The surface this binder covers on its target, a bacterial PTS EIIA type-2 domain-containing protein, is formed by a helix near the end of the chain together with neighboring loops, strands and part of another helix. It combines a hydrophobic patch with polar and charged residues.

Target sequence: MKLSTLINPGLIFPDLAENSKETLLSSLIDSLCLTDSSLKNSTINQLILKREELCSTALDNYVAVPHARIPGISKTYACIGICEKGVDFGSIDELKTKIFILILHPENAGNFHLEILRSVANIFGQKDIVEEILSKKNKDQIFQIIKSNEQQ

The binder is a 66-residue minibinder that meets this surface with two helices.

Starting sequence: NEEGESESERQIRRAERELLFFQLAGAKSDFADEFKKLTDPEEKEELLERHEEEMELFEELFEELQ

This is the structural model for those sequences.
Amino acid sequence: MKLSTLINPGLIFPDLAENSKETLLSSLIDSLCLTDSSLKNSTINQLILKREELCSTALDNYVAVPHARIPGISKTYACIGICEKGVDFGSIDELKTKIFILILHPENAGNFHLEILRSVANIFGQKDIVEEILSKKNKDQIFQIIKSNEQQ
Amino acid sequence: NEEGESESERQIRRAERELLFFQLAGAKSDFADEFKKLTDPEEKEELLERHEEEMELFEELFEELQ
């Protein structure tokens, strides 16, 4: 399961403006939940924040992958948020996080989503590609960069 | 092996290791929470078996990403 099968341009939210970890995640979760009425904001928000409190999901180079297992969902959900100013997510490189790949897993999805991990690493592990994404304002352009770079 | 690997491949592999570590941390936390809630011995045994299998898989995956 590749990242590009979980998202489309309508699941890319390029204009997040919140200035804290908690408010940014809440805004991103709200945006995702508007796309699917079966998703419950308060439960998802609690579980995502609980996971972040365990240890930060920030990669280096402006990226974080907030994620959690969510009871009662039947499939994996994903969306992408972008905040140009950046938010402190506690990355090791001490850079503010600007790209947020939110991933919600069902309880029965198995233990690993290796293809999703590879897609995320292929795209967001590469400094040039992250910088290219940050240079765009257009959801369709961002989506095409993602599709073009998710295979090894 | 560093000799056969481009800079791009090194960046990707480093990111894969970090993402795998995030999954491991979550899996351990989820197991601890669920194990604490269960009272039925058969359900606890089944959960422990699944957790042990998951930990073995993580070990294999980390070895592949050396």
């Amino acid at each position: 399961m590749k990242l590009s099968t979980l998202i489309n341009p309508g699941l890319i939210f390029p204009d997040l403006a919140e200035n804290s970890k908690e408010t940014l995640l809440s805004s991103l979760i709200d945006s995702l939940c508007l796309t699917d009425s079966s998703l419950k904001n308060s439960t998802i928000n609690q579980l995502i924040l609980k996971r972040e409190e365990l240890c930060s999901t920030a990669l280096d180079n402006y990226v974080a992958v907030p994620h959690a297992r969510i009871p009662g969902i039947s499939k994996t959900y994903a969306c992408i948020g972008i905040c140009e100013k950046g938010v402190d997510f506690g990355s090791i490189d001490e850079l503010k996080t600007k790209i947020f790949i939110l991933i919600l897993h069902p309880e029965n999805a198995g233990n690993f989503h290796l293809e999703i991990l590879r897609s995320v690493a292929n795209i967001f592990g590469q400094k040039d590609i992250v910088e290219e994404i940050l240079s765009k304002k257009n959801k369709d352009q961002i989506f095409q960069i993602i599709k073009s770079n998710e295979q090894q | 092996n560093e000799e056969g690997e481009s800079e791009s491949e090194r960046q990707i592999r480093r990111a894969e290791r970090e993402l795998l570590f995030f999954q491991l941390a979550g899996a351990k936390s989820d197991f601890a929470d669920e194990f604490k809630k269960l009272t039925d011995p058969e359900e606890k045994e089944e959960l422990l078996e699944r957790h042990e299998e998951e930990m073995e898989l993580f070990e294999e995956l980390f070895e592949e990403l050396q």

All structures and effects described here come from computation, and none from experiment. Each round edits the best design so far, called the template.

Q: What happens when I12Q, E16Y and F22K are made together in the binder's first helix?

A: The modelled interface improves, and all three edits enter the template. Glu16 only packed against target Ala121, whereas Tyr16 also reaches Leu117 and Arg118 and hydrogen-bonds to the backbone of Leu114. Lys22 trades much of the phenylalanine's packing for hydrogen bonds to the target backbone at Ser56 and Ala58, plausibly because loop carbonyls suit its amino group. Gln12 stays against target Asn122 and Gln126 but leaves Ala121. Elsewhere, binder Gln23 gains hydrogen bonds to target His67 and His113, while the second helix loses some packing. No single edit can take the credit.

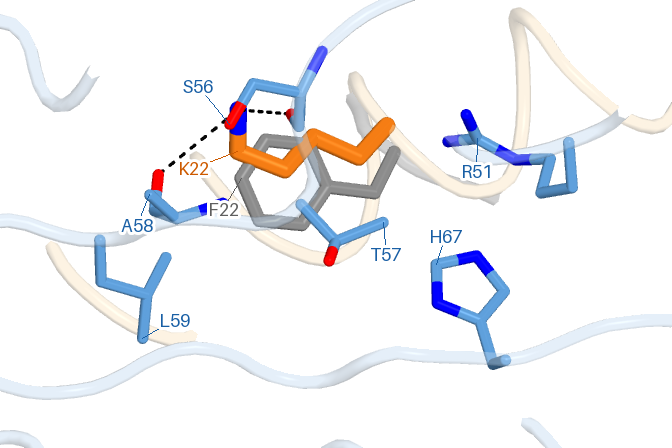
F22K beside target Arg51, Ser56, Thr57 and Ala58, with the old side chain in gray, the new one in orange and target residues in blue. Only one of the repeated predictions is pictured each time, with dashes for its possible hydrogen bonds; the discussion ignores those that don't recur across predictions.

Q: How does the template respond to L20I and D30Q, also in the first helix?

A: The variant ranks far lower. Position 20 only grazes the target with either side chain. Gln30 still lies against target Arg69 but, being neutral, cannot keep the aspartate's salt bridge. That loss is the likelier cause, although the round does not isolate it.

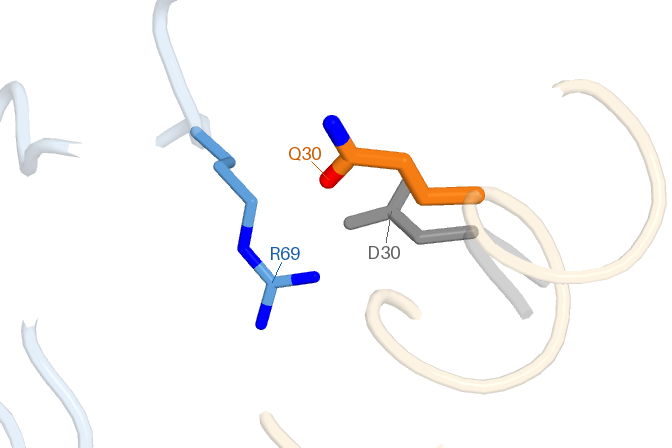
D30Q next to target Arg69.

Q: What do Q11F, A15K and L19W do on successive turns of that helix?

A: They are computed to be strongly unfavorable. In the template, Gln11 hydrogen-bonds to the backbone of target Lys127, Ala15 rests on Ala121, and Leu19 sits among Leu59, Val65, Val120 and Ala121. The variant cannot be placed reliably, so its contacts are unknown. Larger side chains may overcrowd this face.

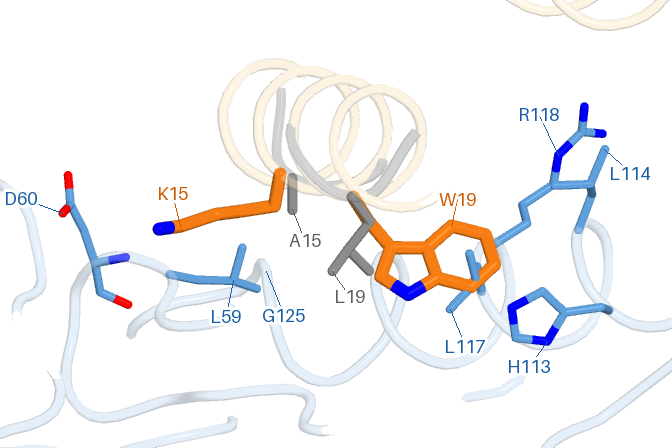
L19W and A15K laid onto the template's pose, near target Leu59, Asp60, Leu117 and Arg118.

Q: K22R and D30E both preserve charge. How do they fare?

A: The modelled interface deteriorates sharply. Arg22 keeps the hydrogen bonds to target Ser56 and Ala58, but the backbone bond to Arg51 disappears. Glu30 loses target Arg69 and merely brushes Leu54, and binder Asp33 loses its salt bridge to target Lys50. Side-chain length and shape seem to matter as well as charge.

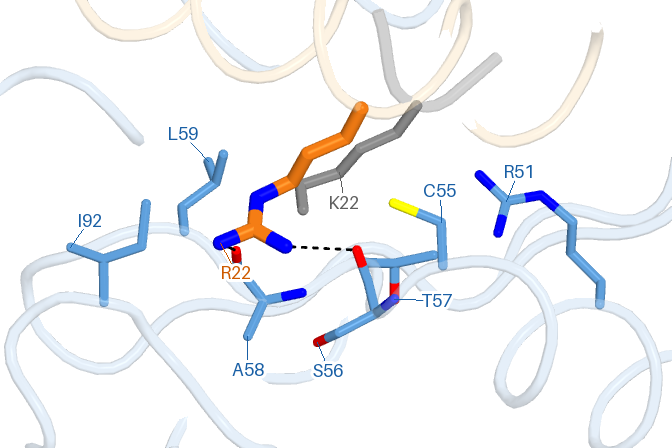
K22R with target Arg51, Cys55, Ser56 and Ala58.

Q: What about E18D in the first helix with F58H in the second?

A: The ranking is about the same, and the template stays. Binder positions 18 and 58 loosen their packing on target Leu59 and Leu114, respectively, and Gln23 loses its hydrogen bond to target His67. These contacts appear to contribute little here.

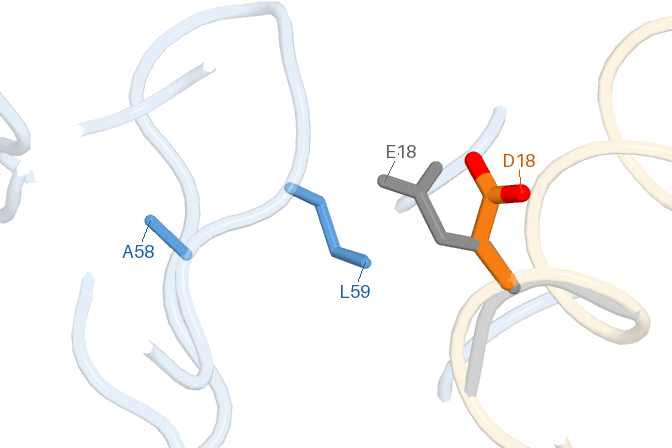
E18D beside target Ala58 and Leu59.

Q: What follows when E34L swaps an acid for a hydrophobic side chain?

A: The design is inferior by the score. Glu34 formed a salt bridge with target Arg69, while Leu34 finds no lasting contact, and binder Asp30 stops packing on that arginine. This suggests that Arg69 favors an acidic partner at position 34.

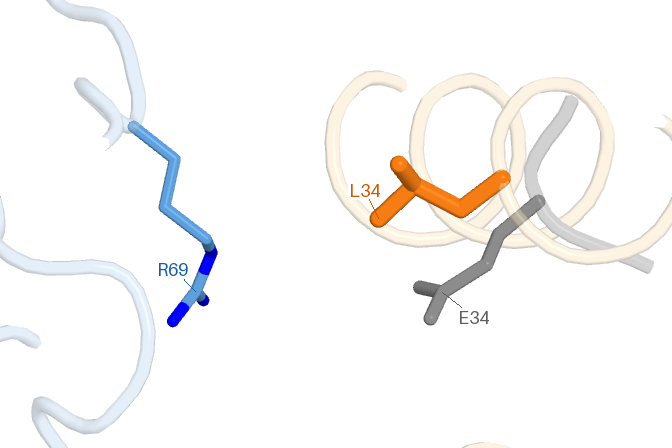
E34L near target Arg69.

Q: What does L19K do on its own?

A: The modelled interaction gets much weaker. Leu19 nestled among target Leu59, Val65, Val120 and Ala121, and with lysine no dependable binding arrangement emerges. Burying a charge among these nonpolar side chains would probably be costly.

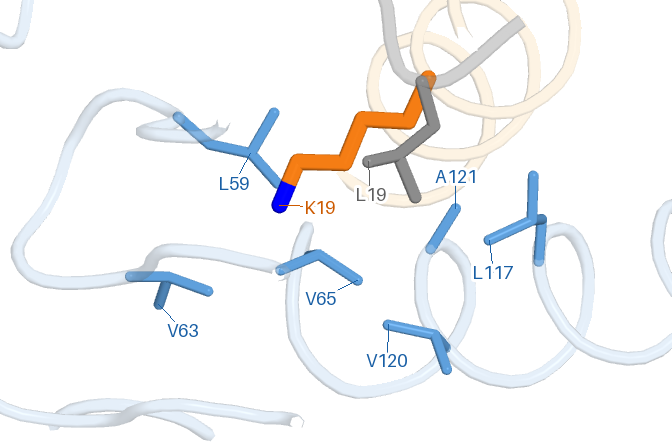
L19K overlaid on the template's pose, among target Leu59, Val65, Val120 and Ala121.

Q: And L19T, which puts a small, uncharged residue there?

A: It ranks far lower too, and its position on the target is again uncertain. Charge therefore cannot be the whole explanation. Threonine is shorter, polar and branched near the backbone, so the patch seems to need both leucine's hydrophobicity and its fit.

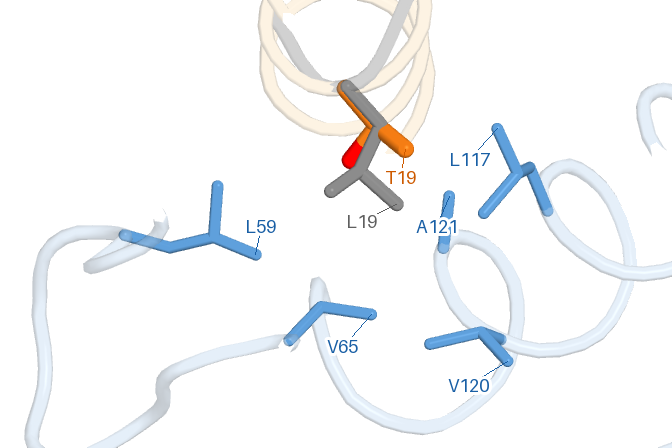
L19T overlaid on the template's pose, with target Leu59, Val65, Leu117, Val120 and Ala121.

Q: What is the effect of shortening an acid with E34D?

A: The edit is computed to be favorable and joins the template. Asp34 makes a salt bridge to target Arg69, just as Glu34 did. The only other change brings binder Glu18 close to the like-charged target Asp60, so the contacts do not explain the gain. A shorter side chain may give up less freedom on pairing.

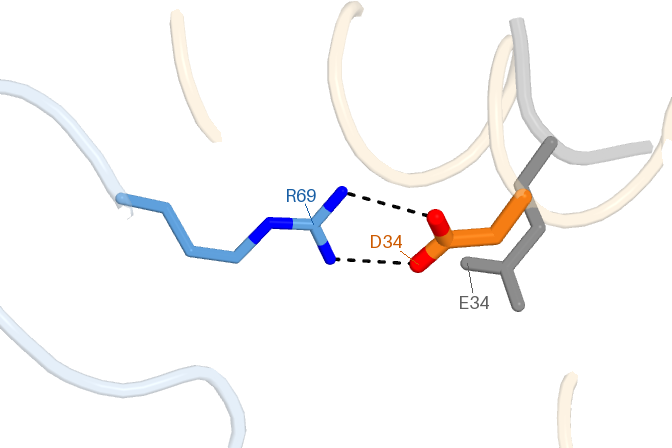
E34D beside target Arg69.

Q: How does S8A, early in the first helix, compare?

A: It is level by the score, and Ser8 is retained. Alanine lacks the hydroxyl that hydrogen-bonded to target Gln126 and hardly reaches that residue. The bond seems dispensable, perhaps because water can replace it.

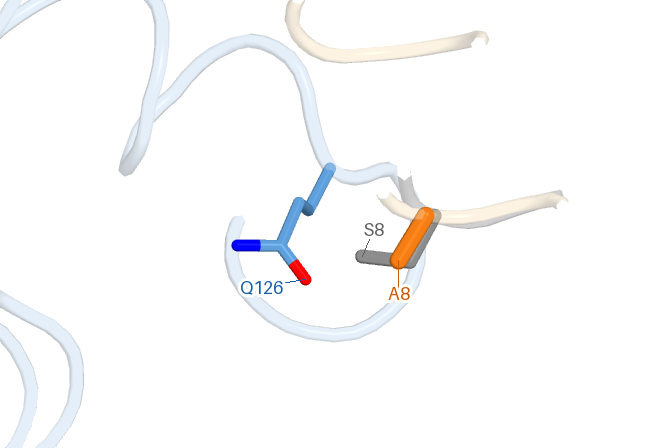
S8A next to target Gln126.

Q: What comes of combining Y16L, D34E and L61I?

A: The modelled interface deteriorates greatly. Leu16 still packs against target Leu117, Arg118 and Ala121, but cannot make tyrosine's hydrogen bond to the Leu114 backbone. Glu34 reverses a favorable edit and this time holds no steady contact, while binder Asp30 loses its packing on target Arg69. Ile61 sits closer against target Leu114. The losses at 16 and 34 are plausible causes, but their shares cannot be separated.

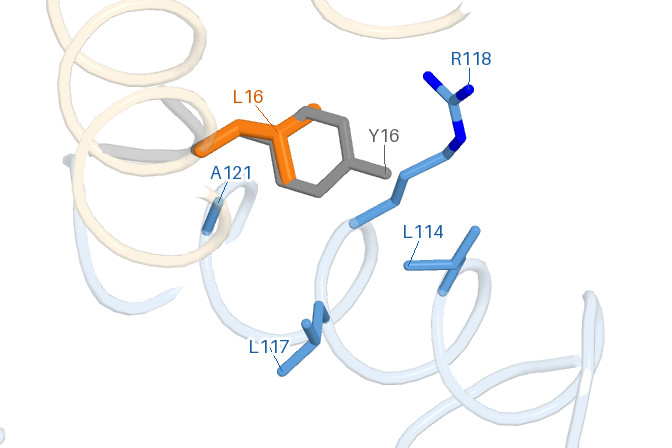
Y16L with target Leu114, Leu117, Arg118 and Ala121.

Q: What if E18Q turns an acid into an amide?

A: The modelled interaction is essentially unchanged, and the edit is not kept. Gln18 lies against target Leu59 as Glu18 did, without placing a negative charge near Asp60. Removing that repulsion alone apparently counts for little.

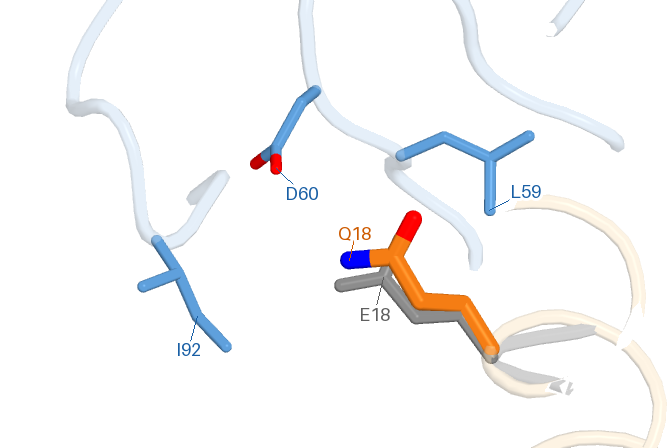
E18Q near target Leu59 and Asp60.

Q: Where do S8N, Q12E and G26K leave the design?

A: It is far inferior by the score. In the template, Ser8 hydrogen-bonds to target Gln126, Gln12 to the backbone of Asn122, and Gly26 skims Arg51 and Leu54. The variant has no trustworthy placement. Glutamate lacks glutamine's hydrogen-bond donor, and lysine could crowd or repel target Arg51, but either explanation is conjecture.

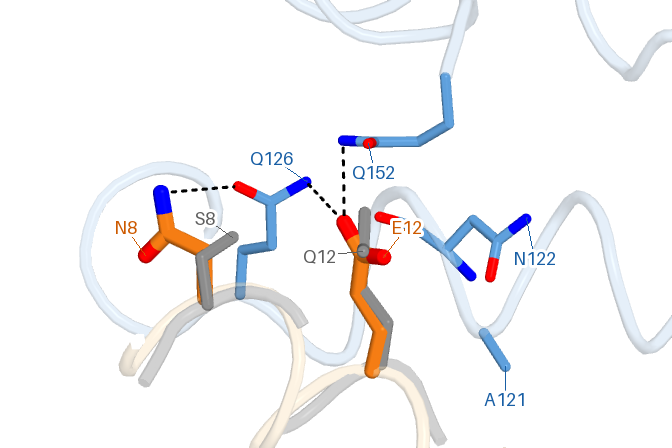
Q12E and S8N with target Ala121, Asn122 and Gln126.

Q: How do Y16D, L19H and L20V, in the middle of the first helix, turn out?

A: They are computed to be highly unfavorable, and no reliable complex is predicted. The edits remove Tyr16's ring from the target helix, put a polar residue in place of Leu19, and shorten Leu20, which only brushed target Leu114. The earlier rounds at position 19 make histidine a suspect, though Asp16 may contribute.

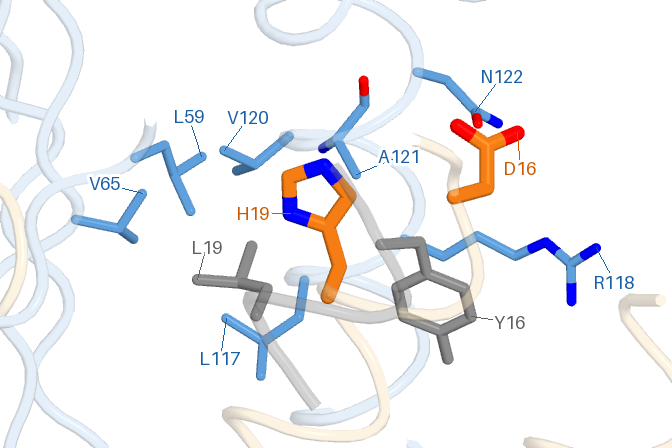
L19H and Y16D laid onto the template's pose, near target Leu59, Val65, Leu117, Arg118 and Ala121.

Q: What happens when E18K and L61K put a lysine in each helix?

A: The design ranks higher and becomes the template. Lys18 turns the like-charge encounter with target Asp60 into a salt bridge. Leu61 scarcely met target Leu114, whereas Lys61 packs against it, hydrogen-bonds to Asn111 and pairs with Glu115, despite lying near the positive Arg118. Binder Leu57 also gains packing on target Gly110 and Asn111, and binder Glu64 a salt bridge with Arg118. Better charge matching probably helps, though neither edit is tested alone.

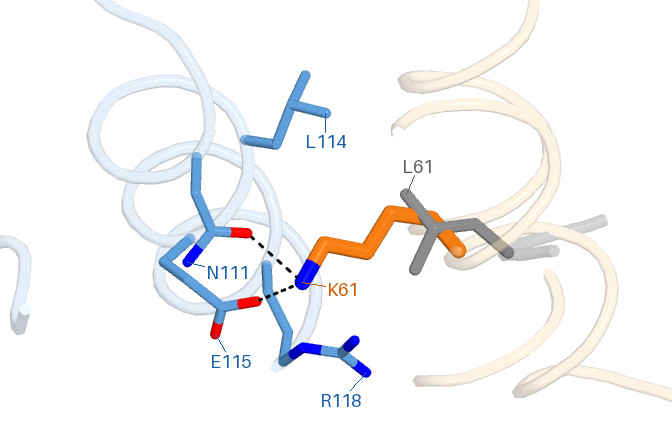
L61K with target Asn111, Leu114, Glu115 and Arg118.

Q: What do Q12M in the first helix and L57F in the second bring?

A: The modelled interaction gets weaker. Met12 keeps the packing on target Asn122 and Gln126 but loses the hydrogen bond to the Asn122 backbone. Phe57 retains target Leu114 and gives up Gly110 and Asn111. Binder Lys61 also loses its hold on Asn111 and Leu114, and binder Gln23 its bond to His67. These nonpolar replacements seem to offer nothing for the contacts they cost.

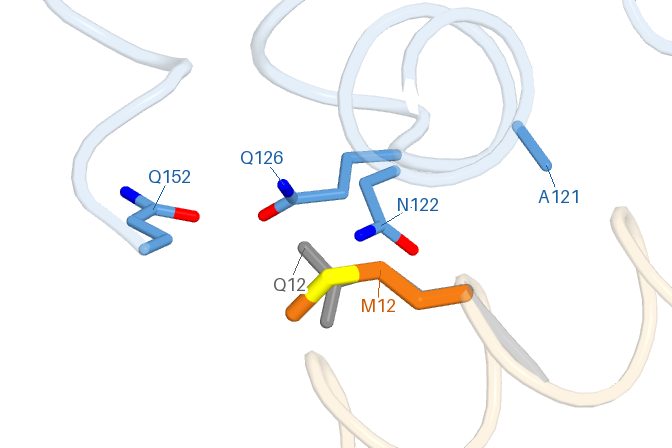
Q12M beside target Asn122 and Gln126.

Q: How does the pair L20F and R50L perform?

A: It ranks lower and is set aside. Leu20 rested on target Leu114 and Arg50 lightly touched target Asn108, but neither replacement keeps a stable contact. Binder Gln12 and Tyr16 also lose their hydrogen bonds to the target backbone, which may reflect a shift of the first helix.

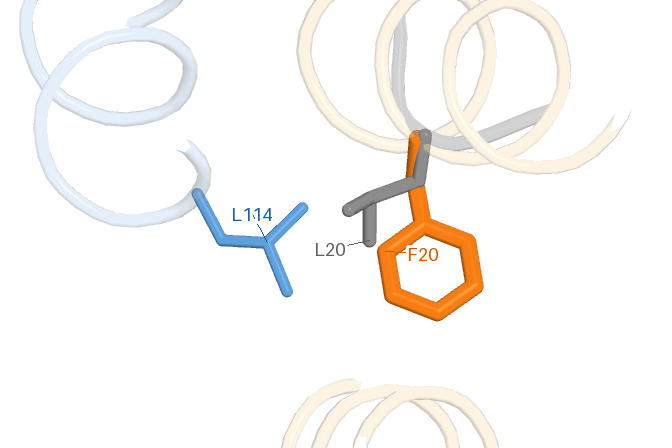
L20F near target Leu114.

The best design overall is the template from the E18K and L61K round, which also carries I12Q, E16Y, F22K and E34D. It ranks far higher than the start, and its interface is predicted with confidence.

Final sequence: NEEGESESERQQRRAYRKLLFKQLAGAKSDFADDFKKLTDPEEKEELLERHEEEMELFEEKFEELQ

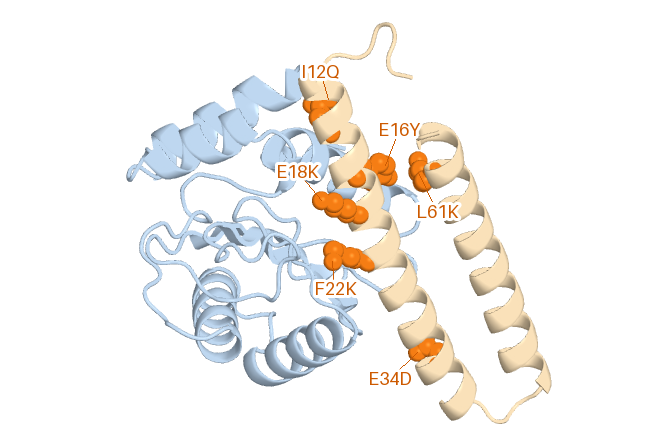
The final complex, with the target in pale blue, the binder in pale orange and the side chains that differ from the start as orange spheres.

The predictions favor a binder anchored by Leu19 in the patch formed by target Leu59, Val65, Leu117, Val120 and Ala121, with a small Ala15 alongside. Around it, they favor side chains that both pack and hydrogen-bond to the target backbone, namely Gln12, Tyr16 and Lys22, whose support comes from combined edits. Farther out, they favor matched charges: short acids at binder positions 30 and 34 for target Arg69, Asp33 for target Lys50, and lysines at 18 and 61 for target Asp60 and Glu115.

Binder positions 8 and 58 appear more tolerant. The predictions argue against polar or charged residues at 19, against removing or lengthening the acids facing Arg69, and, less certainly, against extra bulk at 15, 19, 20, 26 and 57.